The problem at this site is how to cover exposed hydrophobic side chains while accommodating the charges around them. The target, a soluble lytic murein transglycosylase-like protein from Pseudomonadota, presents a largely helical surface where tryptophans and tyrosines lie among arginines, glutamates and glycines.

Target sequence: MRPRRIAWWLLAWAGSAPAFCWESAGRGHGIEPELLYAIAHVESGLRPRAMNHNPDGSRDIGLMQINSLHLPRLSEHGITEQRLLEEPCLSVWVGASILARFIDRHGYGWDAVGAYNAGSAEDRQAARERYARKVWRFYRVLVP

Starting binder, a 74-residue minibinder: EDEEDEDFDDFFEKRAAHREKYRKESRKEVFKEILKSGNISIFILFLEAMVDILSPEEIRAAVDEFFRNLRRRQ

Co-folded model of the target and the binder:
Amino acid sequence: MRPRRIAWWLLAWAGSAPAFCWESAGRGHGIEPELLYAIAHVESGLRPRAMNHNPDGSRDIGLMQINSLHLPRLSEHGITEQRLLEEPCLSVWVGASILARFIDRHGYGWDAVGAYNAGSAEDRQAARERYARKVWRFYRVLVP
Amino acid sequence: EDEEDEDFDDFFEKRAAHREKYRKESRKEVFKEILKSGNISIFILFLEAMVDILSPEEIRAAVDEFFRNLRRRQ
Repeated sequence: MRPRRIAWWLLAWAGSAPAFCWESAGRGHGIEPELLYAIAHVESGLRPRAMNHNPDGSRDIGLMQINSLHLPRLSEHGITEQRLLEEPCLSVWVGASILARFIDRHGYGWDAVGAYNAGSAEDRQAARERYARKVWRFYRVLVP
Repeated sequence: EDEEDEDFDDFFEKRAAHREKYRKESRKEVFKEILKSGNISIFILFLEAMVDILSPEEIRAAVDEFFRNLRRRQ
């Protein structure tokens, strides 16, 4: 018999960033920290230095797989690719800020979660749902 | 599988009250953690997240306190 719910703090300590980073970034953006943690699990397997290259020449950087298309904007805040790889808490805060922008557009729900990975284009709905279901399968274990 | 699809479909509606209370109650604790870190980039991201929630007076006070605290960390 598998437990339906796992203690959030145990997973956070087994991961790549302290629990306070997930909670502060989530609380600061009105996002449940367990959702951010589930996204990081799906995106990078909770690896702070993960790097992936996309067919369009962009790359996904670090724990939250921040797309390199965001770097010009992030550099205005002093946030570089190197910092995203070296500072897991910063990666979580940046990921939360990006998700919050999709939440503003789509509402707090699976459409915003799916857009985190697949974007907001009208022809990407199936890709958004596939991603959202991956996140949900981990997220539902973390919460009551 | 049908039960899982129903759980997926209404998952966030079941959590709406938790999210709202969580966000409203967390603001002061989040700022305290940002003060401890002294991280300007995170502070800027925090202010952007709070711009529609905080009054201009509250924003000014947060900025003043953050930089006052940052100077103490020398």

The binder's first helix runs from the target's W110 and W136 past its G30 loop, while the second lies against the target's W93 and H77. Each round alters the template, the best design so far, and is judged against it. All structures and binding outcomes here are computed, and none has been measured.

## Round 1: A49→G

Binder A49, in the second helix, rests against the target's H29. In the A49→G variant, the predicted interaction is weakened. Glycine hardly reaches H29, though binder E48 gains a salt bridge to target R73. Losing the methyl group probably costs both packing and helix stability.

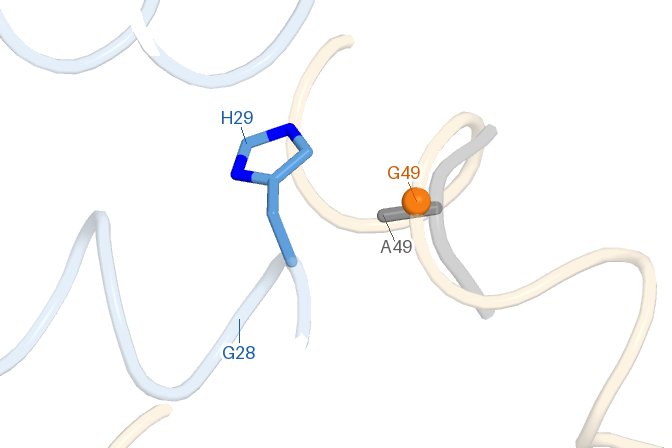
A49→G beside target G28 and H29, with the old side chain in gray, the new in orange and target residues in blue. In every panel, a dashed line is a polar contact in that particular model; the discussion ignores those that don't recur across predictions.

## Round 2: F11→V and R19→S

In the first helix, binder F11 packs against target W110, W136, Y139, R140 and V143, while R19 touches target Y108 and hydrogen-bonds to the G30 backbone. Together, F11→V and R19→S are likely a wash. Valine reaches only the tryptophans, and serine keeps the backbone bond but leaves Y108. A new hydrogen bond from binder R15 to target Y139 may help compensate. The template stays.

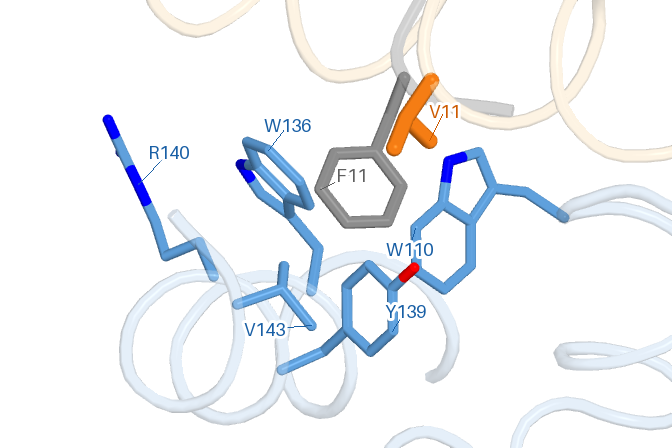
F11→V with target W110, W136, Y139, R140 and V143.

## Round 3: F8→Y

Binder F8 sits among target W110, A132, R133 and W136, its backbone hydrogen-bonded to W110. Were the binder to take on F8→Y, we would expect essentially no change in binding. Tyrosine makes the same contacts, and its hydroxyl seems to add nothing, so the template keeps phenylalanine.

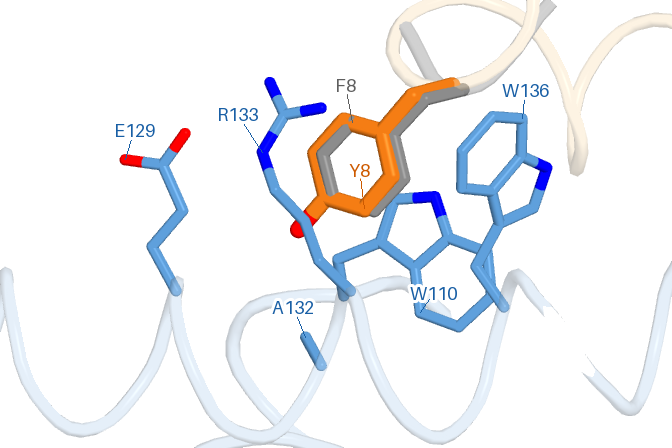
F8→Y among target W110, A132, R133 and W136.

## Round 4: F8→R and V30→A

The same F8 changes along with binder V30, which lies further along the first helix against target R27, G28 and W93. With F8→R and V30→A, the binder likely ranks far below the template. No reliable pose emerges. A positive charge near target R133 could be responsible, as could lost packing on W93.

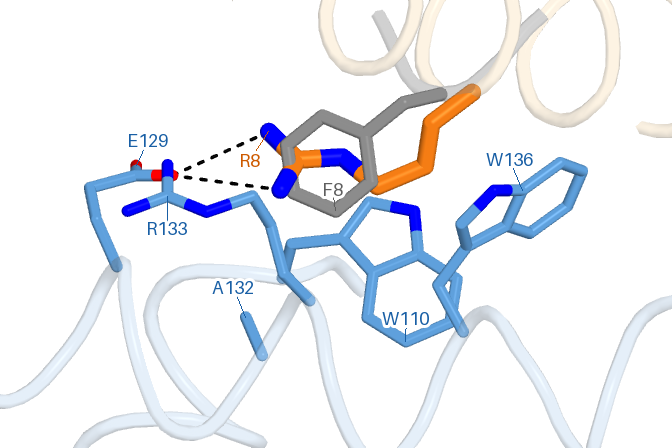
F8→R with target W110, A132, R133 and W136.

## Round 5: E4→L and F46→M

Binder E4, near the N-terminus, touches target W136 and pairs with R140; F46, in the second helix, packs on target W93. My read on E4→L with F46→M is probably a large loss in affinity. Leucine finds no stable contact. Methionine touches target W93 and G28, but binder V30 comes off W93. The lost salt bridge and the altered packing are both plausible causes.

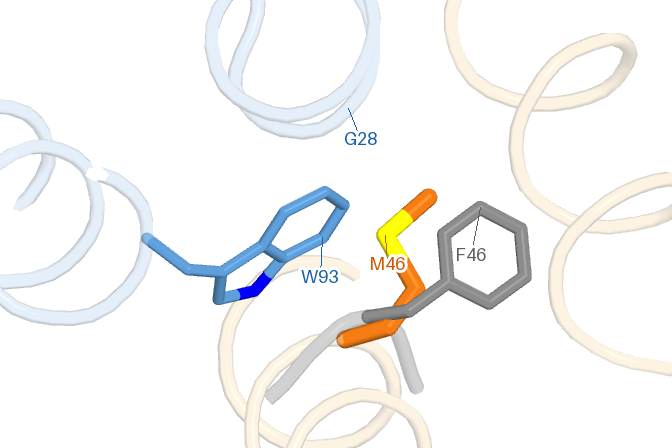
F46→M next to target G28 and W93.

## Round 6: I44→S

Binder I44, in the second helix, leans on target H77. Built from the template, the I44→S variant is predicted to be the weaker binder. Serine still touches H77 and even hydrogen-bonds to it, but binder L45 loses target W93 and A49 loses target H29. I suspect the branched hydrophobic side chain helps seat this helix in a way a hydrogen bond cannot.

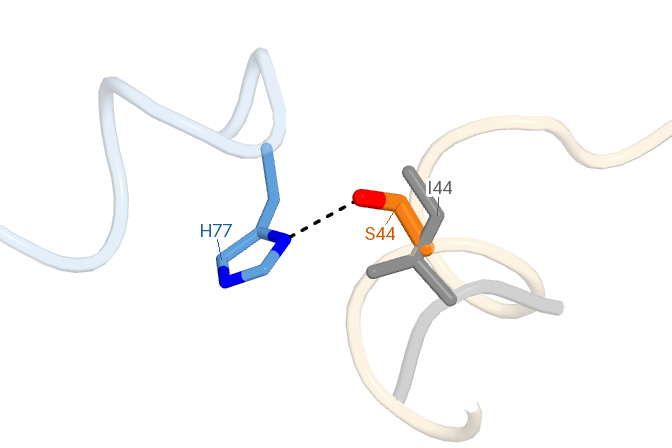
I44→S against target H77.

## Round 7: R19→D

Binder R19 spans the target's Y108 and G30 backbone. In the R19→D variant, the modelled interaction is greatly weakened, and the binder has no dependable placement. Since serine was tolerated here alongside F11→V, losing arginine is probably not the whole explanation. More likely, a carboxylate is unwelcome near the loop's backbone carbonyls and target E32.

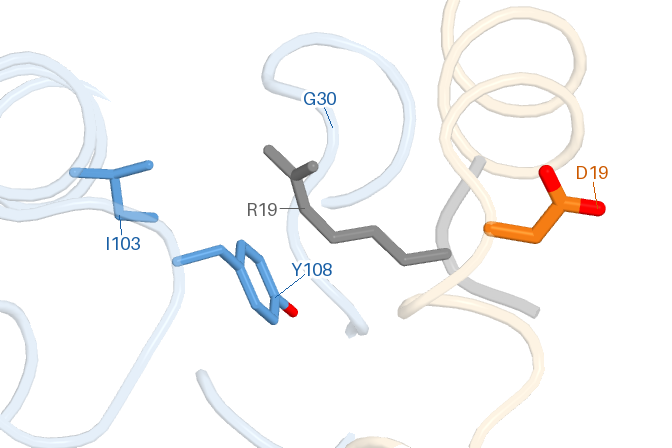
R19→D, laid onto the earlier design's pose, near target G30, I103 and Y108.

## Round 8: Y22→D

Binder Y22, midway along the first helix, packs against target R27 and P33 and hydrogen-bonds to that arginine. Y22→D is likely a major setback. The prediction settles on no convincing complex. Aspartate could in principle pair with arginine, but it presumably cannot replace the broad surface of the ring.

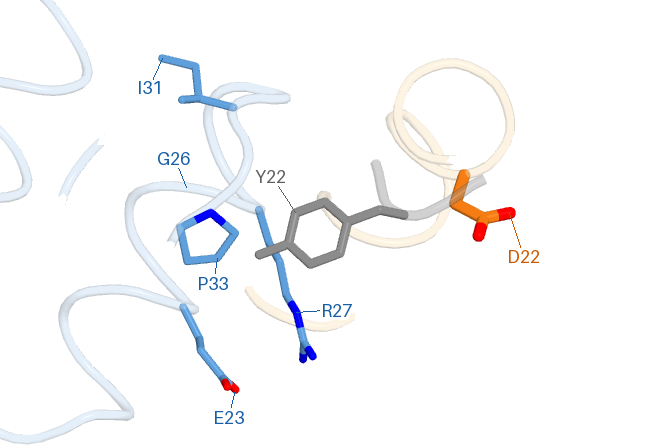
Y22→D, laid onto the earlier design's pose, near target R27, I31 and P33.

## Round 9: A49→L

We return to binder A49 and its contact with target H29. Were the binder to take on A49→L, the expected result would be a severe loss of binding. The pose becomes uncertain. With glycine also unfavorable, I infer a tight space that accepts a methyl group and little more.

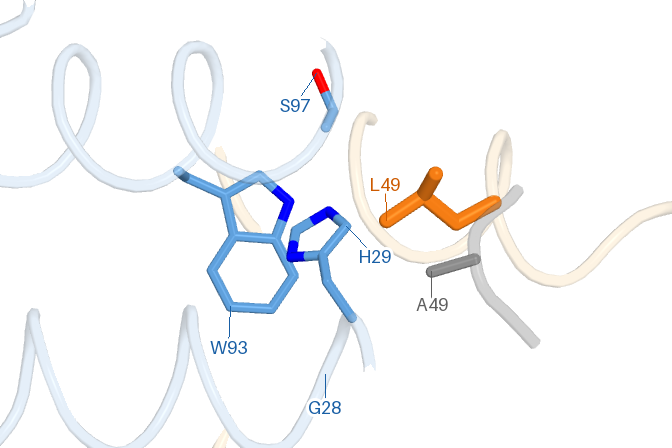
A49→L among target G28, H29, W93 and S97.

## Round 10: R23→L and N39→D

Binder R23 lies against target G30, and N39, in the loop between the helices, only grazes target R83 and E87. With R23→L and N39→D, the binder likely ranks above the template. Leucine keeps the G30 contact, while aspartate forms a salt bridge with R83 despite the nearby negative charge of E87. Either the ion pair or a nonpolar cover for the glycine could explain the gain. Both changes enter the template.

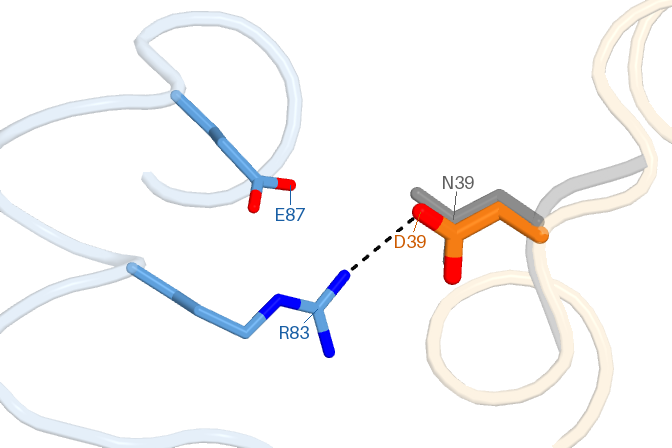
N39→D beside target R83 and E87.

## Round 11: E4→I

In this template, binder E4 touches target W136 and pairs with R137. My read on E4→I is probably no real difference in affinity. Isoleucine gives up the salt bridge and packs on target W136 and R140, apparently an even trade. That casts some suspicion on F46→M in round 5, although the side chain at position 4 and the template both differ. E4 stays.

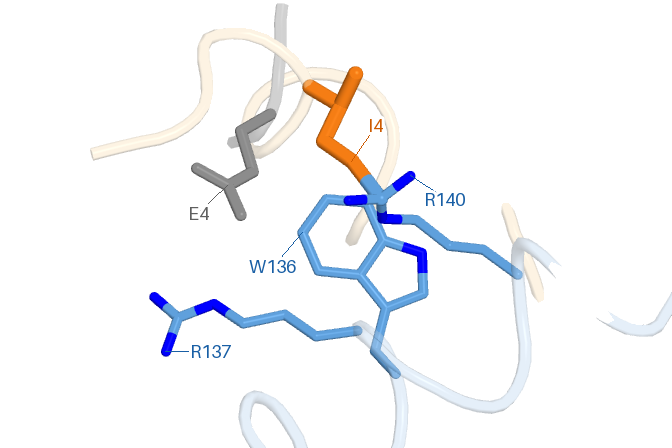
E4→I with target W136, R137 and R140.

## Round 12: L45→M and F46→M

Binder L45 sits against target I79, W93 and V94, with its neighbor F46 also on W93. The variant carrying L45→M and F46→M is predicted to bind much more weakly than the template. M45 retains only V94, M46 stays on W93, and binder R19 loses its bond to the target's G30 backbone. Flexible methionines may fit this patch less snugly, though the pair alone cannot tell us which matters.

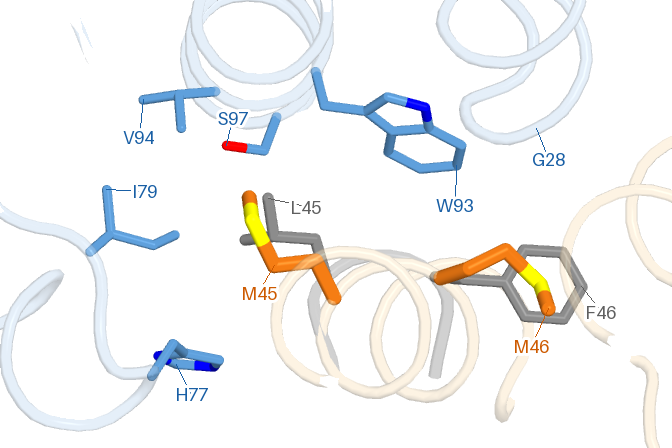
L45→M and F46→M with target I79, W93 and V94.

## Round 13: L45→M

Here binder L45 changes alone, in its seat on target I79, W93 and V94. In the L45→M variant, the computed interaction is sharply weakened, so this change suffices without F46→M. Methionine touches the same residues, and binder Y22 slips off target P33, which hardly explains so large an effect. Leucine's branched shape may be what counts.

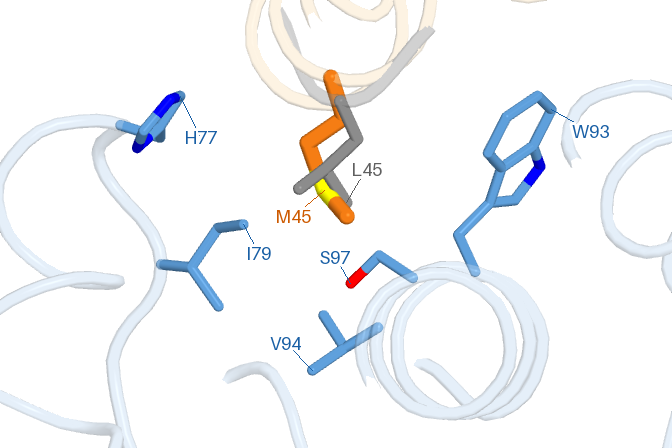
L45→M against target I79, W93 and V94.

## Round 14: L23→F and L45→A

Binder L23 covers target G30, while L45 occupies the target's I79, W93 and V94 patch. L23→F with L45→A is likely a serious setback. No trustworthy pose is found. Alanine would leave the patch underfilled, consistent with the sensitivity of position 45, but phenylalanine might also crowd the loop.

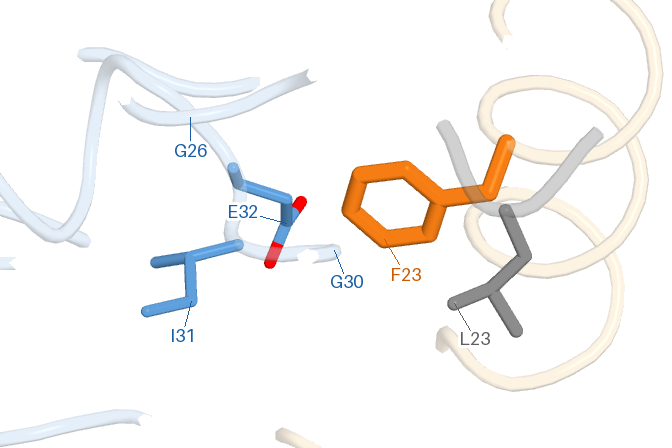
L23→F near target G26, G30, I31 and E32.

## Round 15: F8→M

Binder F8 still lies among target W110, A132, R133 and W136. Were the binder to take on F8→M, the predicted result would be improved binding. Methionine preserves those contacts and the backbone hydrogen bond. Further along, binder R19 gains a bond to the target's H29 backbone and packs on I103, and binder L23 reaches H29, while binder F11 and R15 leave target V143. A flexible nonpolar side chain may let the helix settle differently. M8 joins the template.

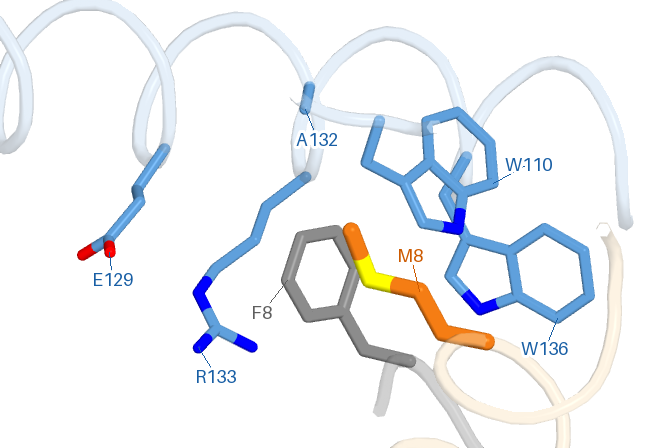
F8→M among target W110, A132, R133 and W136.

## Round 16: E4→K and L45→N

Binder E4 now just pairs with target R137, and L45 remains on target I79, W93 and V94. With E4→K and L45→N, the binder likely ranks far below the template, and its position cannot be assigned with confidence. I suspect mainly the polar amide on a hydrophobic patch, but lysine near the target's arginines could contribute.

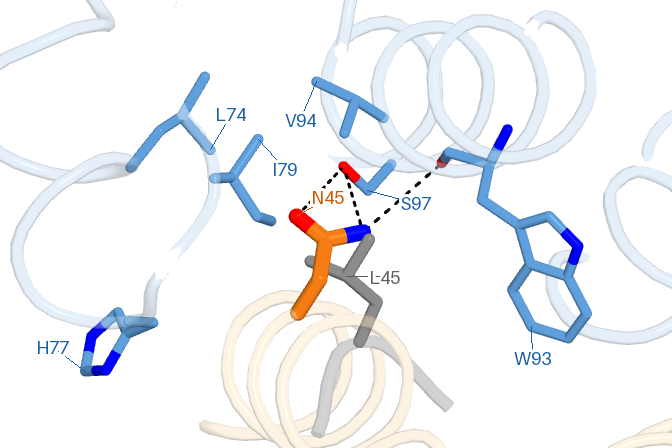
L45→N with target I79, W93 and V94.

## Round 17: D5→R and M8→E

Binder D5 forms a salt bridge with target R133, beside M8 in its niche between target W110 and W136. My read on D5→R with M8→E is probably a steep loss in affinity. Arginine pairs with target E129 but sits close to the like-charged R133. Glutamate keeps the backbone bond and hydrogen-bonds to W136, yet packs only on that residue. Binder F11 also loses target W110, and E4 its salt bridge. Repulsion and lost hydrophobic packing may both be involved.

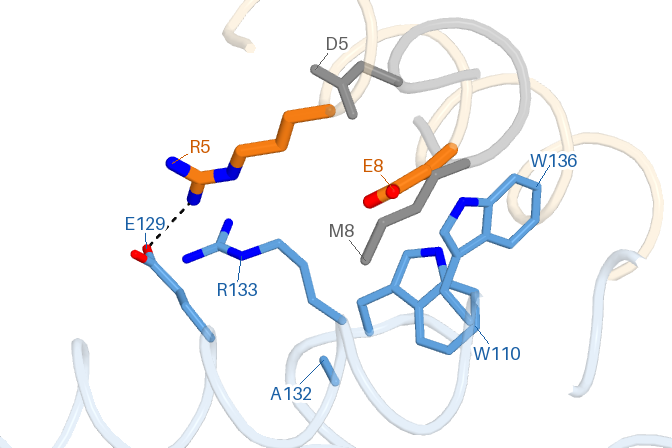
D5→R and M8→E with target W110, E129, R133 and W136.

## Round 18: M8→F and F12→I

Binder M8 occupies that same niche, and F12, a turn away, packs against target L35, Y108, G109, W110 and V113. The variant with M8→F and F12→I is expected to be a weaker binder than the template. Phenylalanine makes the familiar contacts at position 8, but isoleucine misses L35 and V113, and binder F11 comes off W110. Shorter reach may hurt, though undoing the favorable F8→M could itself account for the loss.

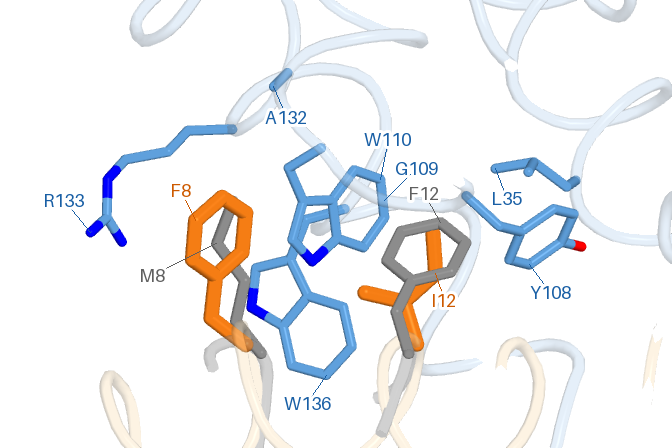
M8→F and F12→I with target L35, Y108, W110 and W136.

## What the target wants

The best design carries F8→M, R23→L and N39→D. It is predicted to bind far better than the starting design, with a confidently modelled interface.

Final sequence: EDEEDEDMDDFFEKRAAHREKYLKESRKEVFKEILKSGDISIFILFLEAMVDILSPEEIRAAVDEFFRNLRRRQ

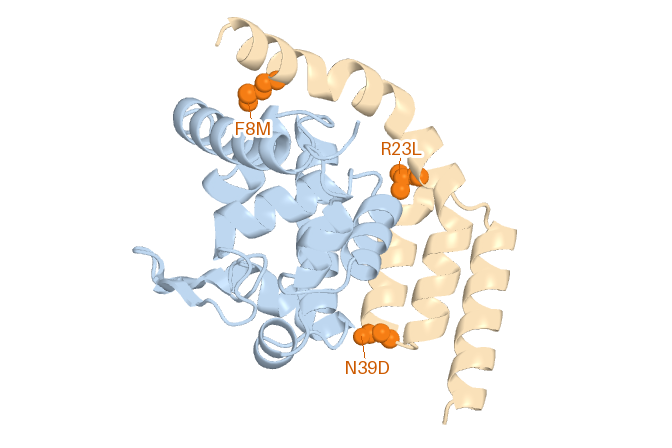
The final complex, with the target in pale blue, the binder in pale orange and side chains that differ from the start as orange spheres.

The predictions favor hydrophobic cover for the target's tryptophans. Near W110 and W136, binder position 8 does best with methionine and accepts aromatic rings, while both variants with a charge there fare badly. F11 and F12 complete that surface, and position 11 appears to tolerate valine, at least alongside R19→S.

Along the target's R27 to G30 stretch, the predictions favor tyrosine at binder position 22 and arginine or possibly serine at 19, with aspartate to be avoided at both. The second helix looks demanding about shape: leucine at 45 for target I79, W93 and V94, isoleucine rather than serine at 44, and alanine at 49, where both smaller and larger side chains are disfavored. F46 is best retained, although it was never changed alone.

At the edges, the favored design sets binder E4, D5 and D39 against target arginines, with D39 supported only in combination with L23. Position 4 can trade its charge for isoleucine without predicted cost. Above all, the predictions argue against replacing well-fitted nonpolar packing with polar side chains, even when they offer a new hydrogen bond.